The target is a helix-turn-helix protein from Coriobacteriia, possibly one domain of a longer chain. Its site, approached here by an antibody Fv, spans helical surfaces and adjoining loops.

Target sequence: MNHADLIVARIERARQDRGISVAELARRMGVDRKRLWYVLNGQRSMRVDEFVRLCAVLNMGLGCFLTKEMATELAEARKRTVEEYGTGEPLAPLWFQ

Starting design: VH: QVQLQESGPGLVKPSETLSLTCTVSGFSIKIGQWHWVRQAPGKGLEWLGVINAISNSFYNTPFTSRLTISVDTSKNQFSLKLSSVTAADTAVYYCARMDEDEIDHWGQGTLVTVSS VL: EIVLTQSPDFQSVTPKEKVTITCRASQSIGSDLHWYQQKPDQSPKLLIKHASTLVSGIPSRFSGSGSGTDFTLTINSLEAEDAATYYCQQSTRVPYTFGQGTKLEIK

Here is the predicted structure of the unmutated complex.
Amino acid sequence: MNHADLIVARIERARQDRGISVAELARRMGVDRKRLWYVLNGQRSMRVDEFVRLCAVLNMGLGCFLTKEMATELAEARKRTVEEYGTGEPLAPLWFQ
Amino acid sequence: QVQLQESGPGLVKPSETLSLTCTVSGFSIKIGQWHWVRQAPGKGLEWLGVINAISNSFYNTPFTSRLTISVDTSKNQFSLKLSSVTAADTAVYYCARMDEDEIDHWGQGTLVTVSS
Amino acid sequence: EIVLTQSPDFQSVTPKEKVTITCRASQSIGSDLHWYQQKPDQSPKLLIKHASTLVSGIPSRFSGSGSGTDFTLTINSLEAEDAATYYCQQSTRVPYTFGQGTKLEIK
Repeated sequence: MNHADLIVARIERARQDRGISVAELARRMGVDRKRLWYVLNGQRSMRVDEFVRLCAVLNMGLGCFLTKEMATELAEARKRTVEEYGTGEPLAPLWFQ
Repeated sequence: QVQLQESGPGLVKPSETLSLTCTVSGFSIKIGQWHWVRQAPGKGLEWLGVINAISNSFYNTPFTSRLTISVDTSKNQFSLKLSSVTAADTAVYYCARMDEDEIDHWGQGTLVTVSS
Repeated sequence: EIVLTQSPDFQSVTPKEKVTITCRASQSIGSDLHWYQQKPDQSPKLLIKHASTLVSGIPSRFSGSGSGTDFTLTINSLEAEDAATYYCQQSTRVPYTFGQGTKLEIK
């Protein structure tokens, strides 16, 4: 299962655990019911705007979608960012002139 | 035209594993949700579980420890394994396709008898 | 788990009469309720989807209504071929559940 499929699977599991129907979720998102069924089944790709809306409606943070391998990789990537640019800021100082 | 056909042994001994395969023709198994439903002789329909195109699956509560549903996309098939069977598992087993949220295609069903 | 309770369990009916079968959900399922017909020794067949939408190819004497917790399947003029067991099924959340069934026989 690739990571995009894992994200879809975890969203669908969250929907099921909360007892929200696909029809109700589609209404809250302002999207077509049939499209949402196909997205949650993996038959259609999830759009980035749909992902954000799904996370908001289901109250899910990005941490819900990490594998152990990905959490390790992200920690290492964050470490490199802090070493190069400092804590919490991705912008180089020269851009603030 | 979507067609579903169940196959597997019709007789299974108590404590063994019931194993069935559903062969899907006329449609890609990568599209839709794929269900197993059973019906004990003279009884109503009992939903067992579902698997989708990304192998995400849900099982009915009484079966979570005994049931496995899997998909083989290269063969356009999905399967059921039910372990530790008893006489209470004697039933007609149906495979079915759900489009959107209604089951719109059913296999013809296969009787599985659990007997020593 | 959402329990669906059908009424009646059994009904013997005269041809050409109107038949009403009810399905009550233990909690609201909106319109996520579907009706199936199962004739003896046959697989179930979808009749009505989403409470009230008649499936293509199903005779217009069949109709469905309701939302929330109370649903009705109606056969306006019963034909002999309608002798079967009828099931409601909810698709709001897993585990998906069926009603216990309503068997119709011809007098």

The site includes a helical face from Asp5 to Gln16, a loop at Gly19 to Ser21, and a helical stretch from Arg33 to Asn41 leading into Gly42 and Gln43. Antibody residues are marked VH or VL and numbered sequentially along each chain; unmarked residues belong to the target. All structures and binding effects here are model predictions, and experiments might show otherwise.

Round 1. VH Ile54 in CDR-H2 rests against Asp5, Val8 and Ala9. Is VH p.Ile54Tyr an improvement or a regression over the starting design?

Prediction: A large regression. The variant cannot be placed confidently on the target, so its contacts are unknown. Tyrosine may be too bulky for this spot.

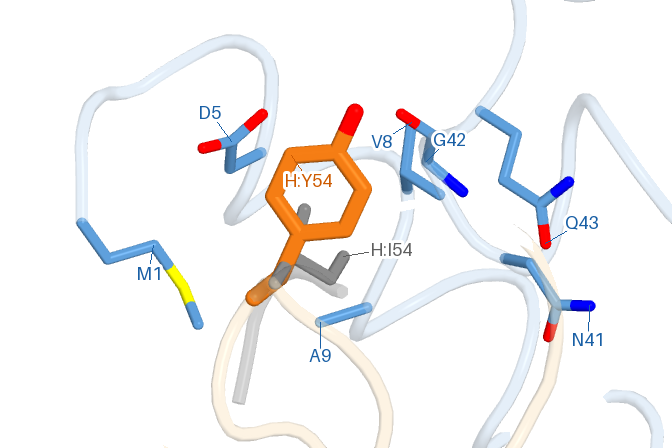
VH p.Ile54Tyr is overlaid on the earlier pose near Asp5, Val8 and Ala9, with the old side chain gray, the new one orange and target residues blue. Each close-up shows one of several predicted models, with close polar atoms joined by dashes; the text counts only contacts that most of the models share.

Round 2. VL Tyr96 in CDR-L3 grazes Gln16 and Trp37. Does VL p.Tyr96Phe favour or disfavour binding?

Prediction: It strongly disfavours binding, and no reliable pose emerges. Only a hydroxyl is removed, which suggests a polar role, though the light starting contacts do not explain so large an effect.

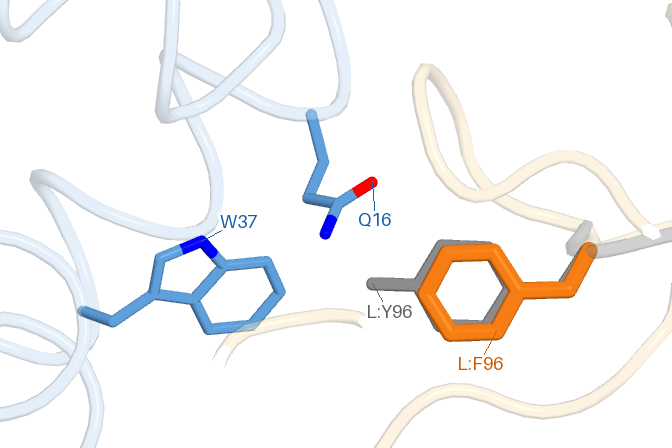
VL p.Tyr96Phe is overlaid on the earlier pose beside Gln16 and Trp37.

Round 3. VH Asp101 in CDR-H3 lies against Trp37. How would you characterise the binding outcome of VH p.Asp101Glu?

Prediction: Improved binding, and the mutation is kept. Glutamate retains the Trp37 contact and adds a salt bridge to Arg33, probably because its extra methylene extends the charge's reach. Hydrogen bonds also appear from VH Asn52 to the Asn41 backbone and from VH Glu100 to Tyr38.

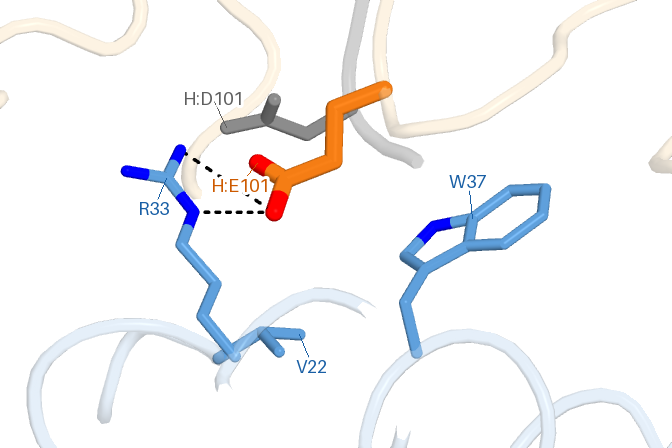
VH p.Asp101Glu is shown with Val22, Arg33 and Trp37.

Round 4. VH Glu100 in CDR-H3 meets Lys34 through a salt bridge and Tyr38 through a hydrogen bond, lying against both. Does VH p.Glu100Asp weaken binding?

Prediction: No, it strengthens it, and the mutation is carried forward. The shorter acid still touches Lys34 but trades those two bonds for a salt bridge to Arg33. Engaging Arg33 appears to be worth more.

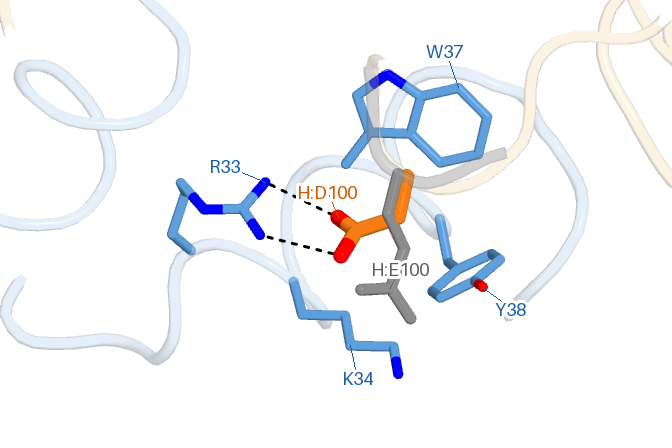
VH p.Glu100Asp is shown with Arg33, Lys34, Trp37 and Tyr38.

Round 5. VL Arg93 in CDR-L3 sits against Gly19 and hydrogen-bonds to its backbone. Is VL p.Arg93Ile an improvement or a regression over the best design so far?

Prediction: An improvement, and it is retained. Isoleucine covers Gly19 without the hydrogen bond, while VL Tyr96 gains one to Gln16. A compact nonpolar group may settle against this loop more easily than a flexible, charged one.

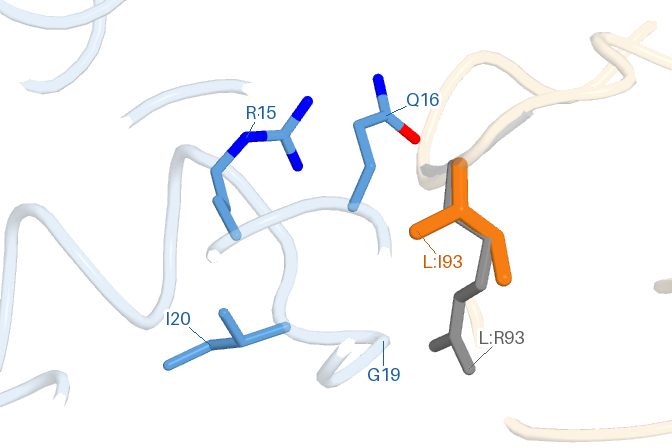
VL p.Arg93Ile is shown with Arg15, Gln16, Gly19 and Ile20.

Round 6. VH Phe58 in CDR-H2 lies across Glu12, Arg13 and Gln16. Does VH p.Phe58Ile favour or disfavour binding?

Prediction: It strongly disfavours binding. Isoleucine makes no lasting contact, and the hydrogen bonds from the VH Ser57 backbone to Arg13 and from VL Tyr96 to Gln16 disappear. New contacts from VH Ala53 to Asn41 and Gly42 do not compensate. Hydrophobicity alone seems insufficient without the ring's reach.

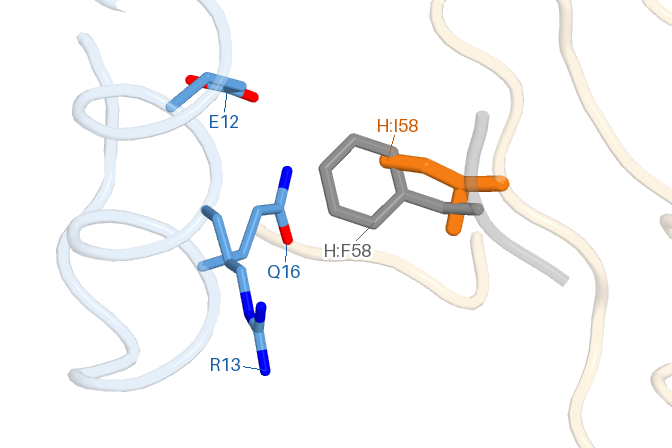
VH p.Phe58Ile is shown with Glu12, Arg13 and Gln16.

Round 7. VH Ile31 in CDR-H1 leans on Gln43. What is the binding outcome of VH p.Ile31Asn?

Prediction: Essentially unchanged binding, so isoleucine stays. Asparagine only brushes Gln43, and the VH Gly32 backbone loses its hydrogen bond to that residue. These contacts apparently contribute little.

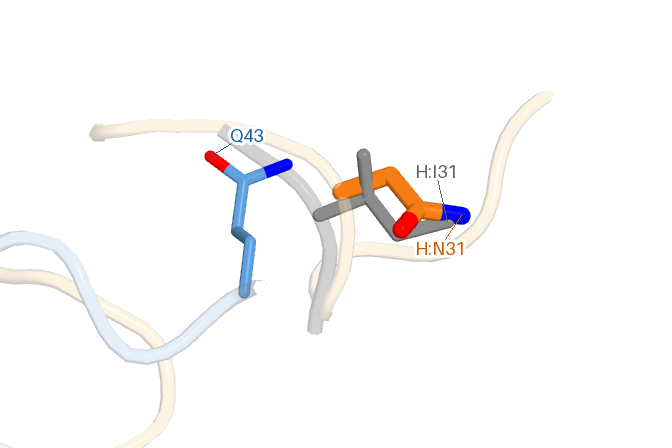
VH p.Ile31Asn is shown with Gln43.

Round 8. In the best design so far, VH Ile54 contacts Asp5, Val8 and Gly42. Does VH p.Ile54Tyr weaken binding in this background?

Prediction: Yes, greatly. Tyrosine keeps those neighbours and adds Asn41, while VH Asn56 bonds to the Ala9 backbone. However, hydrogen bonds are lost from VH Gly32 to Gln43, VL Thr92 to Arg15 and VL Tyr96 to Gln16. Accommodating the ring may shift the whole Fv.

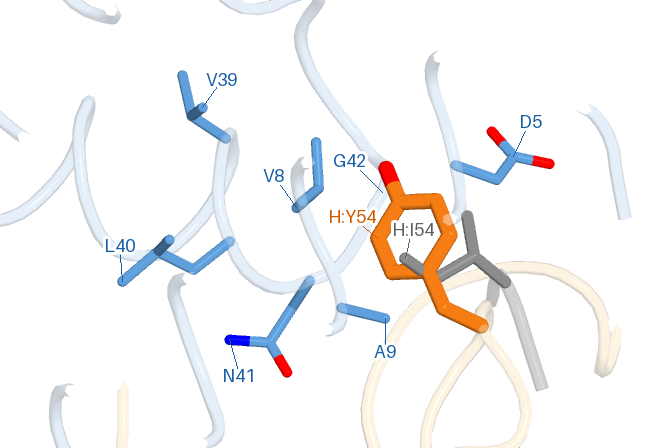
VH p.Ile54Tyr is shown with Asp5, Val8, Asn41 and Gly42.

Round 9. VH Met98 in CDR-H3 presses against Trp37. Is VH p.Met98Ile an improvement or a regression?

Prediction: A large regression. Isoleucine still meets Trp37, though VL Tyr96 loses its bond to Gln16. The contacts explain little; a branched side chain may fit less well than flexible methionine.

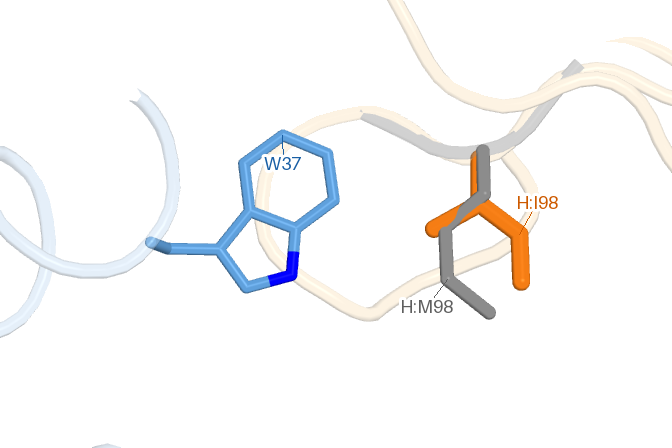
VH p.Met98Ile is shown with Trp37.

Round 10. VH Asp100 pairs with Arg33 and touches Lys34. Does VH p.Asp100Phe favour or disfavour binding?

Prediction: It does neither, and aspartate stays. The ring lies against Arg33, Lys34 and Trp37, VL Asp32 forms a salt bridge to Arg33, and VL Tyr96 loses its bond to Gln16. Broader packing and the replacement bridge plausibly offset the missing acid.

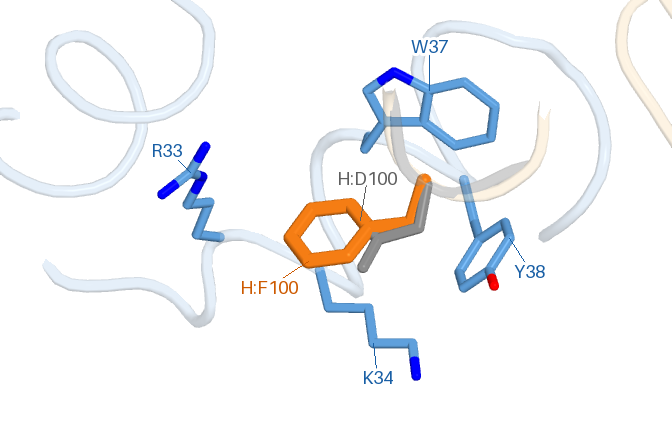
VH p.Asp100Phe is shown with Arg33, Lys34, Trp37 and Tyr38.

Round 11. VL Val94 in CDR-L3 rests on Gln16 and bonds to it through the backbone. How would you characterise binding after VL p.Val94Ala?

Prediction: About the same, so valine remains. Alanine gives up the packing but preserves the hydrogen bond, suggesting that the backbone matters more here than the side chain.

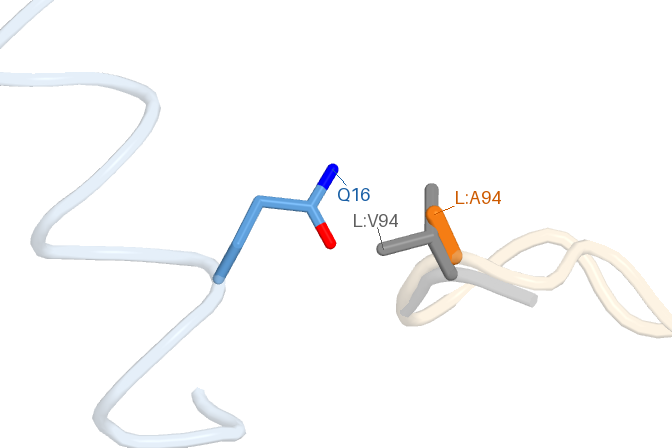
VL p.Val94Ala is shown with Gln16.

Round 12. VH Phe58 spans Glu12, Arg13 and Gln16. Does VH p.Phe58Gly weaken binding?

Prediction: Yes, severely. Glycine has no stable contact with the target, and VH Ser57 loses its backbone bond to Arg13. Removing the ring probably uncovers this helical face and loosens CDR-H2.

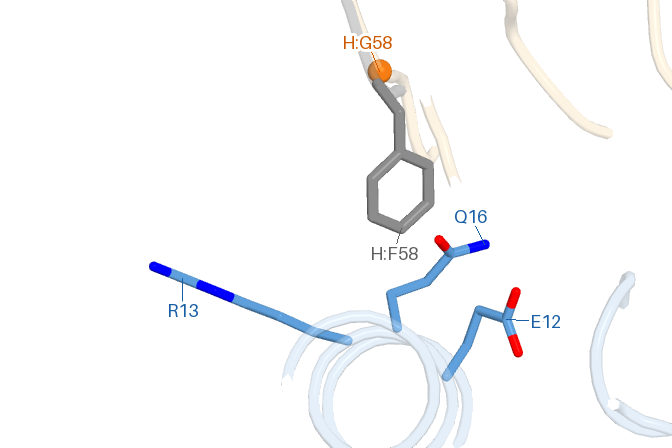
VH p.Phe58Gly is shown with Glu12, Arg13 and Gln16.

Round 13. VH Ser57 in CDR-H2 hydrogen-bonds to Arg13 through its backbone. Is VH p.Ser57Asp an improvement or a regression?

Prediction: Neither; it performs on par and is not adopted. Aspartate keeps that bond and adds a salt bridge to Arg13, while VL Tyr96 loses its bond to Gln16. The cost of stripping water from the charges may cancel the gain.

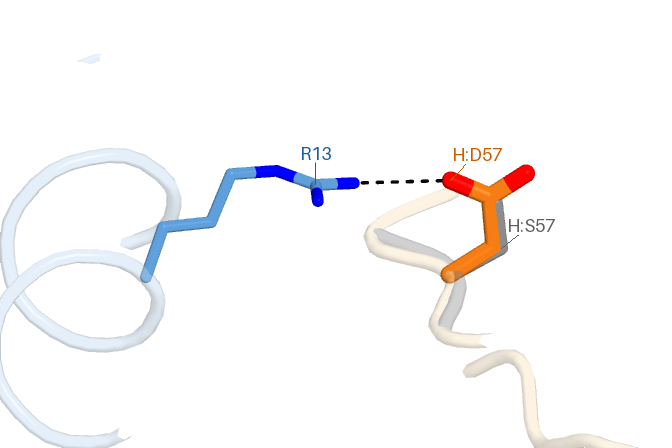
VH p.Ser57Asp is shown with Arg13.

Round 14. VH Lys30 in CDR-H1 only skims Gln43. Does VH p.Lys30Ser favour or disfavour binding?

Prediction: It does neither, and lysine stays. Serine makes no persistent contact, but there was probably little to lose at this edge of the interface.

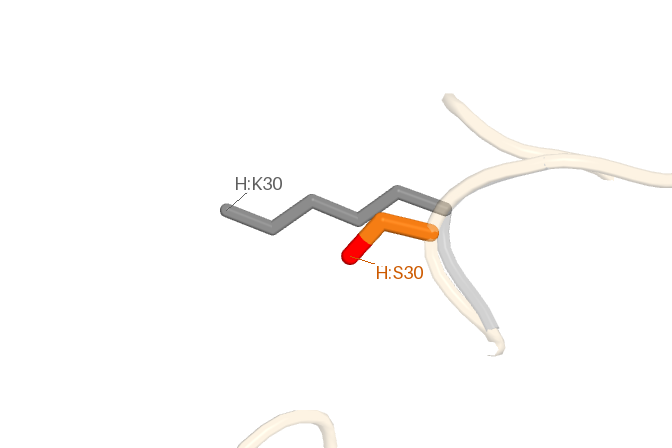
VH p.Lys30Ser is shown with no target residue near enough to draw.

Round 15. VH Ile31 sits against Gln43. What is the binding outcome of VH p.Ile31Gln?

Prediction: Roughly unchanged binding, and the mutation is set aside. Like asparagine, glutamine makes only glancing contact with Gln43, again suggesting that close packing here is dispensable.

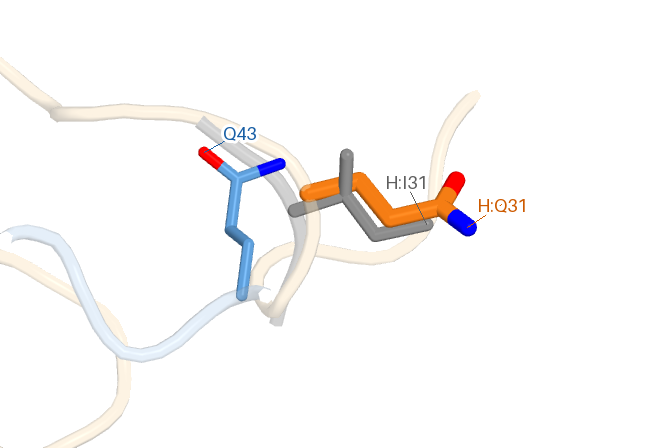
VH p.Ile31Gln is shown with Gln43.

Round 16. VH Phe58 covers Glu12, Arg13 and Gln16. Does VH p.Phe58Gln weaken binding?

Prediction: Yes, it does. Glutamine just reaches Gln16, and the bonds from VH Ser57 to Arg13 and VL Tyr96 to Gln16 are lost. A slender polar chain seems a poor substitute for a flat ring.

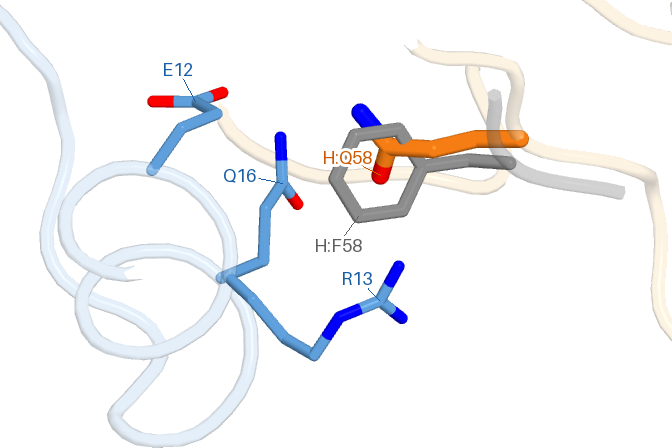
VH p.Phe58Gln is shown with Glu12, Arg13 and Gln16.

Round 17. The contacts of VH Phe58 are acidic Glu12, basic Arg13 and neutral Gln16. Is VH p.Phe58Arg an improvement or a regression?

Prediction: A regression. Arginine lies against Gln16 but brings positive charge close to Arg13, which likely repels it. Residual contact with Gln16 may explain why arginine and glutamine cost less than isoleucine or glycine.

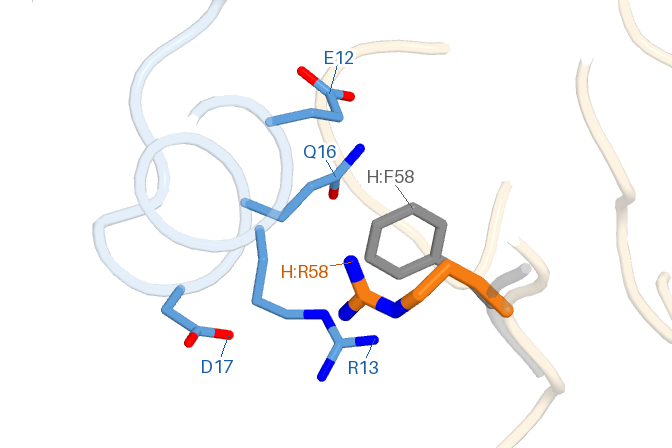
VH p.Phe58Arg is shown with Glu12, Arg13, Gln16 and Asp17.

Round 18. VH Asn52 in CDR-H2 lightly touches Leu40 and Asn41. Does VH p.Asn52Gln favour or disfavour binding?

Prediction: It strongly disfavours binding, although glutamine hydrogen-bonds to Asn41 and the Leu40 backbone. The contacts do not account for this; the longer chain might strain a tight space.

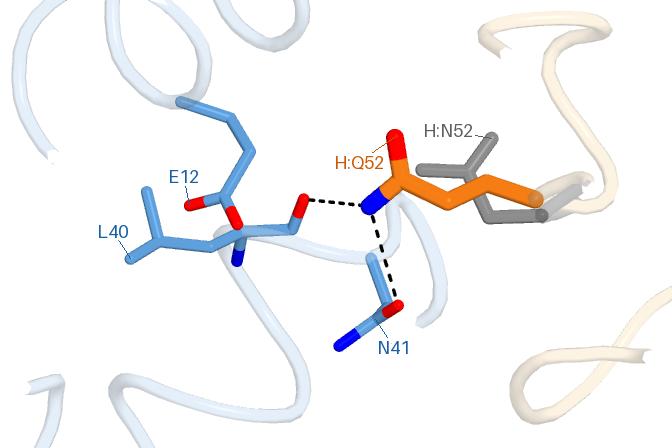
VH p.Asn52Gln is shown with Glu12, Leu40 and Asn41.

The best design overall combines VH p.Glu100Asp, VH p.Asp101Glu and VL p.Arg93Ile. It is predicted to bind far better than the start, and its interface is modelled with confidence.

Final design: VH: QVQLQESGPGLVKPSETLSLTCTVSGFSIKIGQWHWVRQAPGKGLEWLGVINAISNSFYNTPFTSRLTISVDTSKNQFSLKLSSVTAADTAVYYCARMDDEEIDHWGQGTLVTVSS VL: EIVLTQSPDFQSVTPKEKVTITCRASQSIGSDLHWYQQKPDQSPKLLIKHASTLVSGIPSRFSGSGSGTDFTLTINSLEAEDAATYYCQQSTIVPYTFGQGTKLEIK

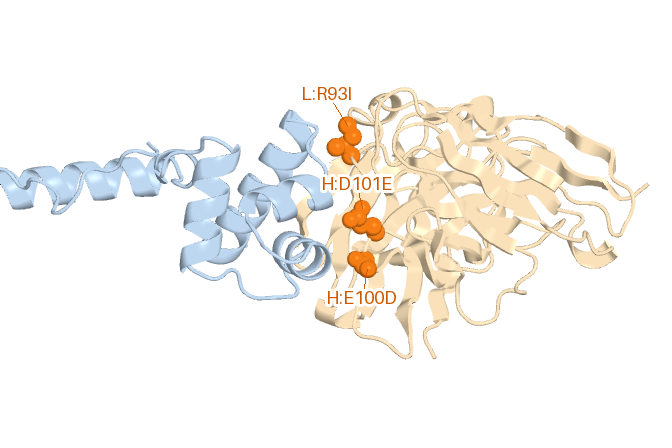
The final complex shows the target in pale blue and the binder in pale orange, with side chains that differ from the start as orange spheres.

The predictions favour a CDR-H3 that engages Arg33 and Trp37: a long acid at VH Glu101, a flexible nonpolar chain at VH Met98, and a short acid at VH Asp100, where phenylalanine serves about equally well. In CDR-H2 they favour the aromatic ring of VH Phe58 across Glu12, Arg13 and Gln16, with the modest sizes of VH Ile54 and VH Asn52 preserved. In CDR-L3 they prefer nonpolar VL Ile93 against Gly19 and tyrosine at VL position 96, although its bond to Gln16 is sometimes lost without net penalty. VH positions 30, 31 and 57 and VL position 94 tolerate the substitutions tried.

The changes to avoid, on these predictions, are removing the ring at VH 58, enlarging VH 52 or VH 54, branching VH 98 and deleting the hydroxyl at VL 96. An added hydrogen bond or salt bridge is not by itself a reason to expect tighter binding.